# Designing a minibinder against a phage integrase family protein

The target is a phage integrase family protein from Oscillospiraceae, possibly a single domain of it: MLKIKSLKLDLAKARHALTAEELERMRDACRTYKEKALVEFFVSSGCRLSEAVGIRIDQINWRDRSVMVHGKGNKDRMVYFSVRTKLMLEEYLRNRKGGTALFASSRTPYDSMGPRAIQKLLQQIGERAHEERRVHPHLMRHTFATSALNAGMDIMVIQRLLGHNDIKTTQIYAELSQTTVQYQYERLVA

The starting binder has 92 residues: DDDDEEFDELVKEFFVNRTSAYYDIQELKEEIEEDDEDDEELEEYIEEIWEDANEITEEFLESVKELTDDEELIELAYEIVEIVYKKFIGEQ

Co-folded model of the target and the binder:
């Protein structure tokens, strides 16, 4: 009798995050520096859609690759982005006609892209990439989280980067951990 | 011991992905309340997130059952699912 022991199920690739192949198809499907920057920013930062809409160019710390984002309810947090994202943003901004928002409409007066415009653009990129599922900002956030977890980042750091740093999340994870400790103790002493 | 480490990684993946679904849904519900536009597209999106959350739960339990035959560890996985359900989504 043989069991498939330690079968590592790649939950990051299953349904809740883009696989490495899917992400590369997204990258290949981008036609403009705006699209490239958008994909890279969301996948590397964990930023919420509503937060991204409010980012201004002058808020970005290019040295640290970070920006303070403003969530609903005055919940500000620092998000970070990859070197690839920085390079794509720099190309996008160099080639763009105007505006102060990080992601701006291509039409005068170059106001911030609204949430629906960003959602639609991501969806269009995913359709061009022939992704089997609809690509939404939440899928990009799942991809960020899964990638960070696979890279060994501490789970509570991931939750903080996603903006889930309220006491409820901490308490639930503590309860999960305690339940696991109780199980291990009972096996030892039983 | 090796099963305990793999189990712990499965729990972490479940927790991160499941909590992300919860918070994303809450944000979208707030956006719908603030926006008077046609929100059928956003409601459809929320339903997709709920479906993903259910699949996350099912895949976690299936992965644990593939990892081990230890009935006590499998039972622990169900307890973990119940804890998250009661605390985050016990309303629906």
């Amino acid at each position: 009798m043989l069991k498939i022991k330690s079968l590592k199920l790649d939950l990051a690739k299953a349904r809740h995050a883009l696989t490495a192949e899917e992400l590369e198809r997204m990258r290949d499907a981008c036609r403009t520096y705006k699209e490239k920057a958008l994909v890279e920013f969301f996948v590397s930062s964990g930023c919420r859609l509503s937060e991204a809409v409010g980012i201004r160019i002058d808020q970005i710390n290019w040295r640290d690759r970070s920006v303070m984002v403003h969530g609903k309810g005055n919940k500000d947090r620092m998000v970070y982005f990859s070197v690839r994202t920085k390079l794509m943003l720099e190309e996008y901004l160099r080639n763009r006609k105007g505006g102060t928002a990080l992601f701006a409409s291509s039409r005068t007066p170059y106001d911030s892209m609204g949430p629906r415009a960003i959602q639609k653009l991501l969806q269009q990129i995913g359709e061009r990439a022939h992704e089997e599922r609809r690509v939404h900002p939440h899928l990009m956030r799942h991809t960020f989280a899964t990638s960070a977890l696979n890279a060994g980042m501490d789970i509570m750091v991931i939750q903080r980067l996603l903006g889930h740093n309220d006491i409820k999340t901490t308490q639930i994870y503590a309860e999960l951990s305690q339940t696991t400790v109780q199980y291990q103790y009972e096996r030892l002493v039983a | 011991d090796d099963d305990d480490e793999e189990f712990d990684e499965l729990v972490k993946e479940f927790f991160v992905n499941r909590t992300s679904a919860y918070y994303d849904i809450q944000e979208l519900k707030e956006e719908i309340e603030e926006d008077d536009e046609d929100d059928e597209e956003l409601e459809e999106y929320i339903e997709e997130i709920w479906e993903d959350a259910n699949e996350i739960t099912e895949e976690f339990l299936e992965s644990v059952k593939e990892l081990t035959d230890d009935e006590e560890l499998i039972e622990l996985a169900y307890e973990i699912v119940e804890i998250v359900y009661k605390k985050f989504i016990g309303e629906q």

The binder lays three helices across a broad site. One side is basic, with target Arg48, Lys72, Arg134 and Arg141 near His138 and His142. The other is more hydrophobic, with target Leu149, Ile155, Ile172, Leu176 and Tyr183.

All structures here are computed, and every statement about binding is a prediction from the modeled interface, not a measurement. Each mutant is built on, and compared with, the best design so far, called the reference. Mutations always refer to the binder.

## 1. Positions 45, 73, 79 and 84

What happens with Tyr45 to Asn, Leu73 to Val, Glu79 to Leu and Val84 to Met? Predicted binding is reduced, and the starting design remains the reference.

Tyr45 rests against target His136 and His138, Leu73 against target Tyr183, and Val84 against target Leu176, while Glu79 only grazes target Thr179. Smaller side chains at 45 and 73 may give up useful packing, but the mutant cannot be placed reliably, so the cause is unresolved.

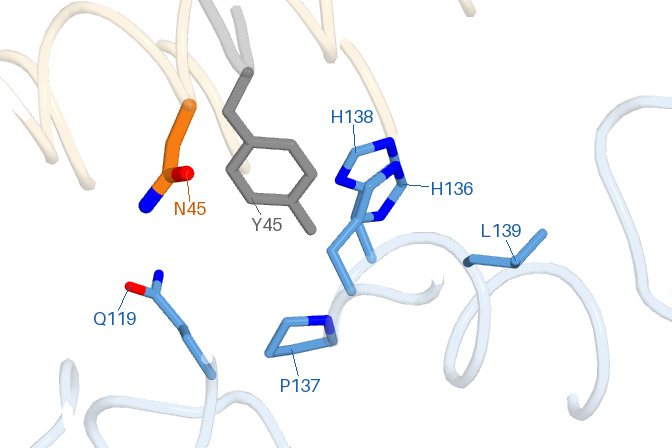
Tyr45 to Asn near target His136 and His138, with the old side chain gray, the new one orange and target residues blue. Here and below, any dashes link polar atoms that lie close in one sampled model; the text goes by what most predictions agree on, which may be fewer bonds.

## 2. Positions 21, 34, 87 and 88

How do Ala21 to Pro, Glu34 to Met, Lys87 to Phe and Phe88 to Tyr fare together? They give a predicted loss and are dropped.

Again, no dependable model of the complex emerges. Proline may distort the first helix, and the mutations remove the charges that pair Glu34 with target Lys72 and Lys87 with target Glu175. Tyr88 also adds a hydroxyl where phenylalanine meets target Lys168 and Ile172. Any of these could contribute.

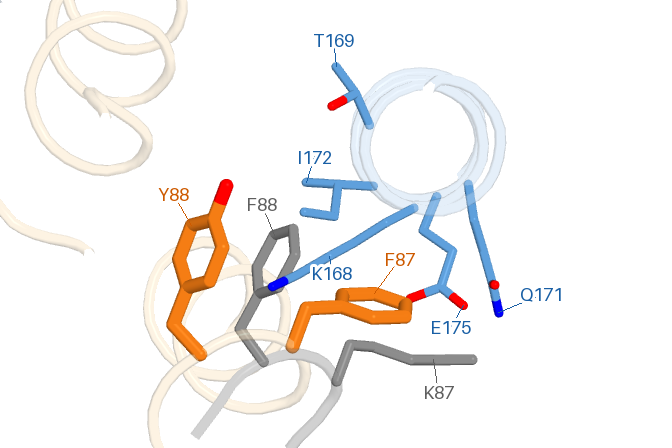
Lys87 to Phe and Phe88 to Tyr beside target Lys168, Ile172 and Glu175.

## 3. Positions 59 and 87

What follows from Glu59 to Ile and Lys87 to Glu? The predicted gain is large, and this mutant becomes the reference.

Position 59 gives up its salt bridge to target Arg15 and hydrogen bond to target His16. Glu87 lies against target Lys168 and Ile172, while binder Lys86 takes over the salt bridge to target Glu175. An acid beside Lys168 plausibly improves the charge pattern, although the two mutations are not tested separately.

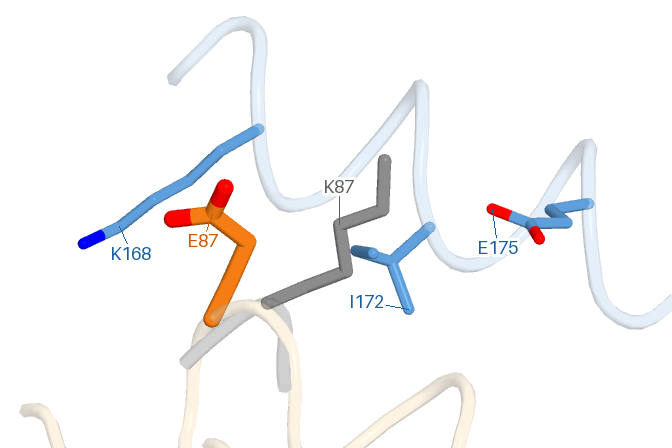
Lys87 to Glu among target Lys168, Ile172 and Glu175.

## 4. Positions 45 and 76

What is the effect of Tyr45 to Leu with Leu76 to Ala? Predicted binding is essentially unchanged, so the reference stands.

Leu45 still touches target His136 and His138, and Ala76 still reaches target Tyr183. These patches appear to accept smaller nonpolar side chains.

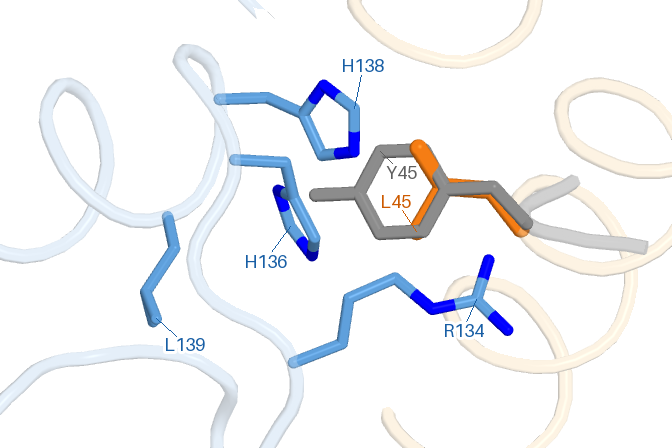
Tyr45 to Leu next to target His136 and His138.

## 5. Positions 20 and 42

How does the design respond to Ser20 to Leu and Leu42 to Phe? It scores above the reference, and both mutations are carried forward.

Ser20 only brushes target His142 and His164, whereas leucine nestles among target His138, Arg141, His142, Leu162 and His164. Leu42 has no lasting contact, but phenylalanine reaches target Arg116 and Gln119. Both seem to fill unused space, since even polar side chains offer ring faces and carbon stems to pack against. Their separate shares are unknown.

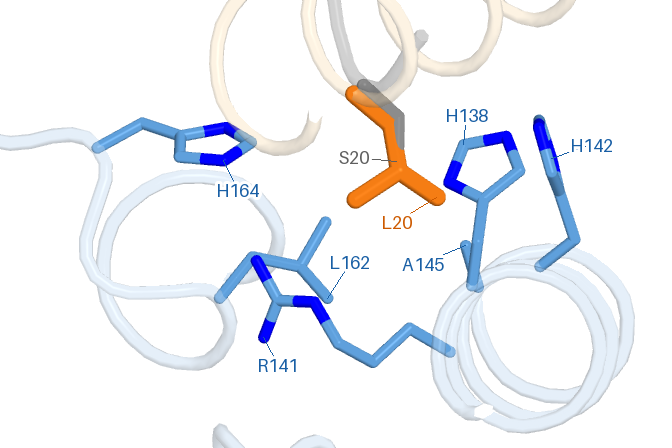
Ser20 to Leu among target His138, Arg141, His142, Leu162 and His164.

## 6. Position 45

What does Tyr45 to Phe do alone? It is predicted to be tolerated, with no advantage, and is not kept.

Without the hydroxyl, the hydrogen bond to the backbone of target His138 disappears. The ring stays against target Gln119 and His136 and now meets target Arg134. That bond therefore looks dispensable.

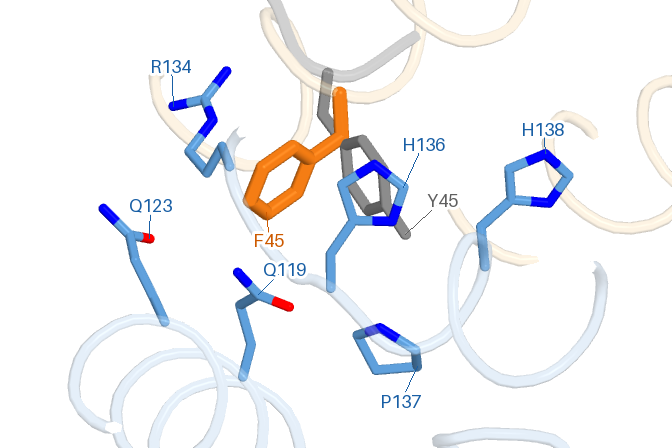
Tyr45 to Phe near target Gln119, Arg134, His136 and His138.

## 7. Position 45

And what about Tyr45 to Ile? This is predicted to strengthen binding, and the mutant becomes the reference.

Isoleucine also loses the backbone bond and packs against target Gln119, Arg134 and His136. Nearby, binder Glu41 gains a salt bridge to Arg134. Phenylalanine has the same packing partners, so those contacts alone do not explain the gain. A compact, branched shape may simply fit better.

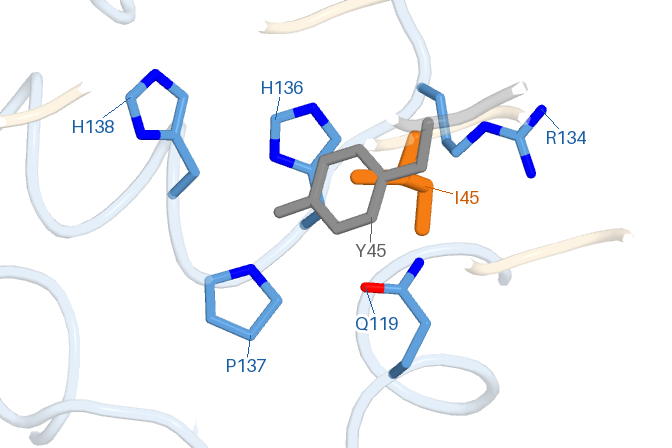
Tyr45 to Ile near target Gln119, Arg134, His136 and His138.

## 8. Positions 17, 59, 66 and 80

What comes of Asn17 to Leu, Ile59 to Glu, Glu66 to Ala and Ile80 to Asn? The set is predicted to be advantageous and passes into the reference.

Leu17 trades a hydrogen bond to target His142 for packing that spans His142 and target Leu149. The restored Glu59 regains its hydrogen bond to target His16. Asn80 stays against target Leu176 and adds a hydrogen bond to target Thr179. Position 66 makes no lasting contact either way. No single mutation can take the credit, but Ile59 is evidently not essential.

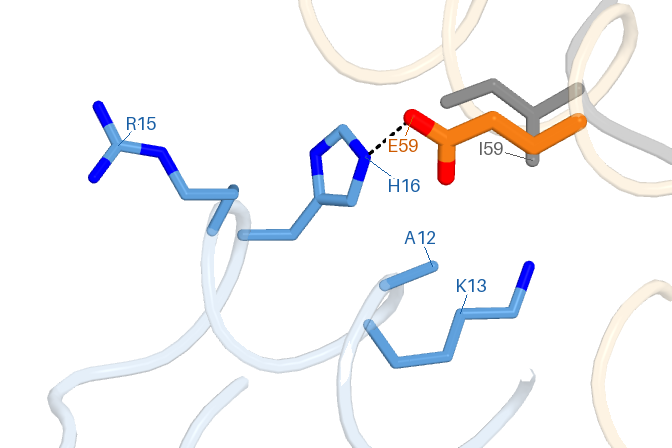
Ile59 to Glu near target Ala12, Arg15 and His16.

## 9. Positions 24, 27, 67 and 76

Where do Asp24 to His, Glu27 to Arg, Leu67 to Lys and Leu76 to Phe lead? They bring a large predicted loss and are discarded.

In the reference, Asp24 forms a salt bridge with target Arg141 and a hydrogen bond with target His138. Glu27 lies against target Arg48 and hydrogen bonds to target Ser50. Removing both acids and adding arginine probably sits badly with this basic patch. However, the mutant has no trustworthy pose, and changes at Leu67, off the interface, or Leu76, against target Tyr183, may also matter.

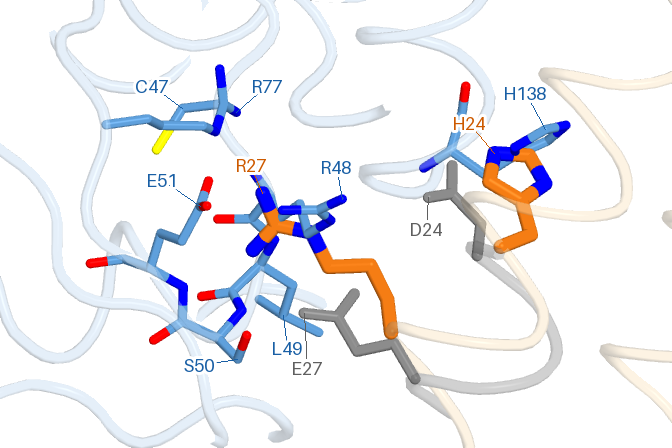
Asp24 to His and Glu27 to Arg, laid onto the earlier design's pose, near target Arg48, Ser50 and His138.

## 10. Positions 15 and 44

How do Phe15 to Tyr and Glu44 to Arg compare with the reference? They score about level with it and are not adopted.

Tyr15 keeps the packing against target Thr169, Ile172, Tyr173 and Leu176 and adds a hydrogen bond to the Thr169 backbone. Arg44 replaces a salt bridge to target Arg134 with neighboring like charges. The effects may cancel, or both may be small.

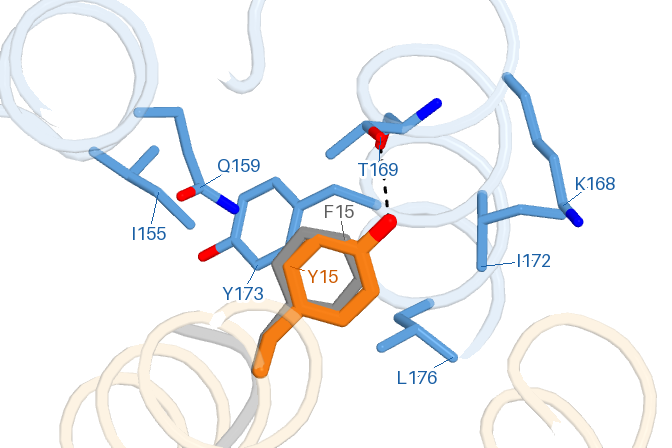
Phe15 to Tyr among target Thr169, Ile172, Tyr173 and Leu176.

## 11. Positions 6, 52, 67 and 76

What results from Glu6 to Leu, Asp52 to Glu, Leu67 to Ile and Leu76 to Val? Predicted binding hardly moves, and the reference stays.

The longer Glu52 hydrogen bonds to target His138 and His142 instead of target His16. Leu6 and Ile67 pick up contacts with target Lys5, and Val76 keeps those with target Thr179 and Tyr183. Meanwhile, binder Glu87 loses a salt bridge it makes to target Lys168 in the reference. New contacts need not add up to a predicted gain.

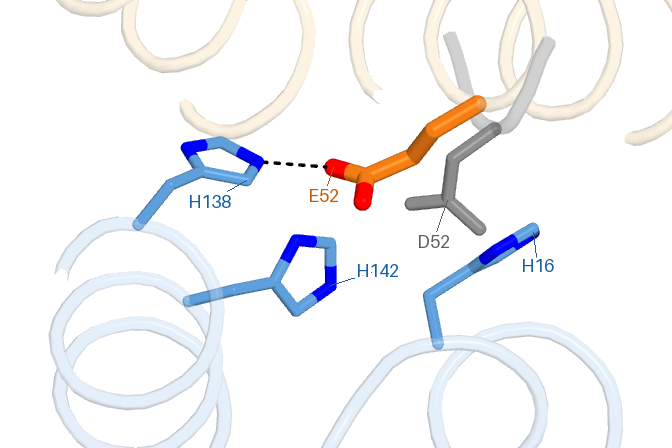
Asp52 to Glu near target His16, His138 and His142.

## 12. Positions 27 and 31

What happens with Glu27 to Gln and Glu31 to Arg? The pair is predicted to be strongly damaging and is rejected.

Gln27 still touches target Arg48 and hydrogen bonds to target Ser50, but lacks the charge and the bond to the Ser50 backbone. Arg31 keeps contact with target Pro115 while losing the salt bridge to target Lys72 and a backbone hydrogen bond with target Arg116. Making this stretch more positive likely sets it against the basic surface.

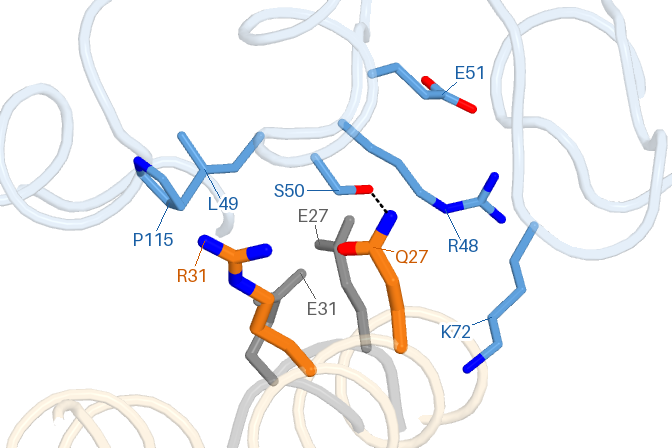
Glu27 to Gln and Glu31 to Arg near target Arg48, Ser50, Lys72 and Pro115.

## 13. Position 31

What does Glu31 to Ile do by itself? Predicted binding is about the same, and glutamate is retained.

Isoleucine gives up the salt bridge to target Lys72 but packs against target Leu49 and Pro115, which may compensate. An acid is thus not required here. This suggests that the previous loss comes from Gln27, the positive charge of Arg31, or both.

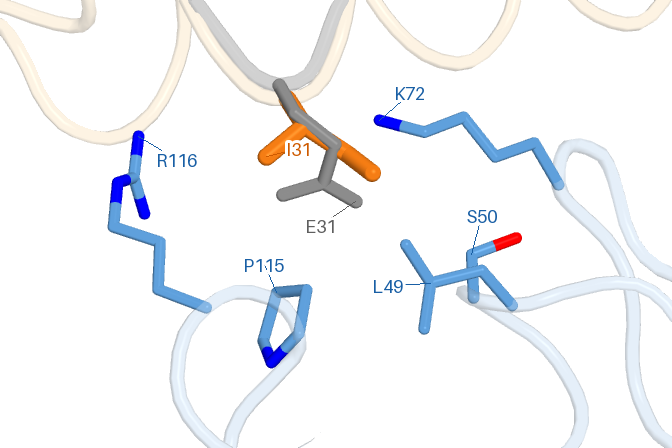
Glu31 to Ile near target Leu49, Lys72 and Pro115.

## 14. Position 73

How does Leu73 to Met fare? It is predicted to be neutral, leaving the reference in place.

Methionine rests on target Tyr183 as leucine does. Either flexible nonpolar side chain seems able to cover the ring.

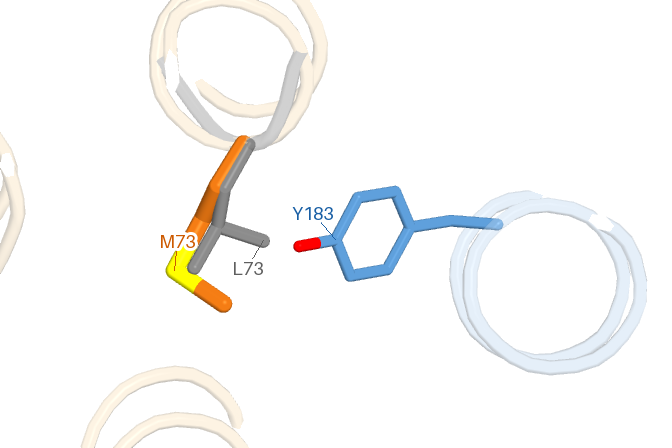
Leu73 to Met beside target Tyr183.

## 15. Positions 4, 15, 34 and 87

What is the effect of Asp4 to Tyr, Phe15 to Tyr, Glu34 to Arg and Glu87 to Ser? There is no clear predicted gain or loss, and the reference is kept.

Tyr4 turns a glancing contact into hydrogen bonds with target Thr180 and Gln184. Tyr15 bonds to target Gln159 and the backbone of target Thr169. Against this, Arg34 puts a like charge beside target Lys72, its former salt-bridge partner. Ser87 loses the salt bridge to target Lys168, though binder Glu91 supplies another. Gains and losses may balance.

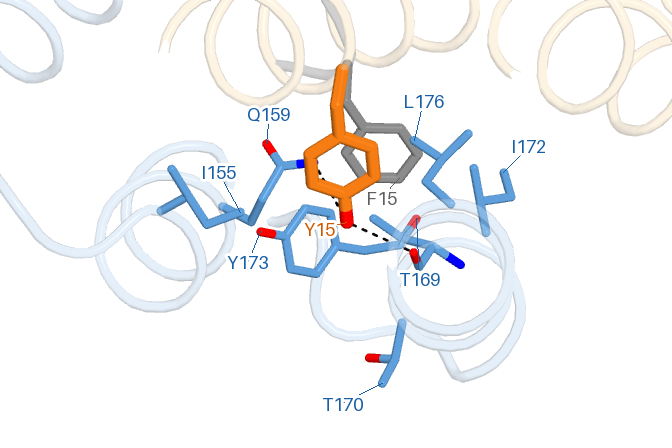
Phe15 to Tyr near target Gln159, Thr169, Ile172 and Tyr173.

## What this target wants from a binder

The best design overall is mutant 8: DDDDEEFDELVKEFFVLRTLAYYDIQELKEEIEEDDEDDEEFEEIIEEIWEDANEITEEFLESVKALTDDEELIELAYENVEIVYKEFIGEQ

It differs from the start by Asn17 to Leu, Ser20 to Leu, Leu42 to Phe, Tyr45 to Ile, Glu66 to Ala, Ile80 to Asn and Lys87 to Glu. It scores far above the starting design, and its interface is modeled with confidence.

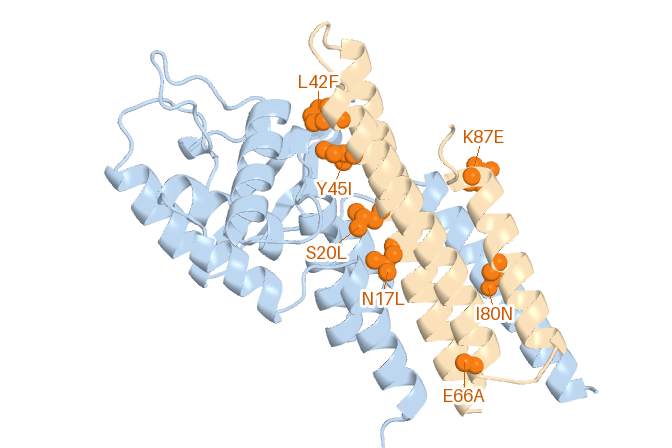
The final complex, with the target pale blue, the binder pale orange and side chains that differ from the start as orange spheres.

The predictions favor nonpolar packing at the center: binder Leu17 and Leu20 around target His142, and Phe42 and Ile45 around target Gln119. Ile45 is the only gain isolated by a single mutation. On the hydrophobic side, they suit an aromatic ring at binder position 15 and nonpolar residues at 73 and 76, against target Tyr183.

They also favor keeping binder Asp24 and Glu27 facing target Arg141 and Arg48. The best design pairs Glu87 with target Lys168 and Asn80 with target Thr179, though neither is tested alone.

The main thing to avoid is stripping acids from binder positions 24 to 31 while adding arginine, which accompanies both large predicted losses. Arginine at 34 or 44 is tolerated in the combinations tried, and extra hydrogen bonds alone do not ensure better predicted binding.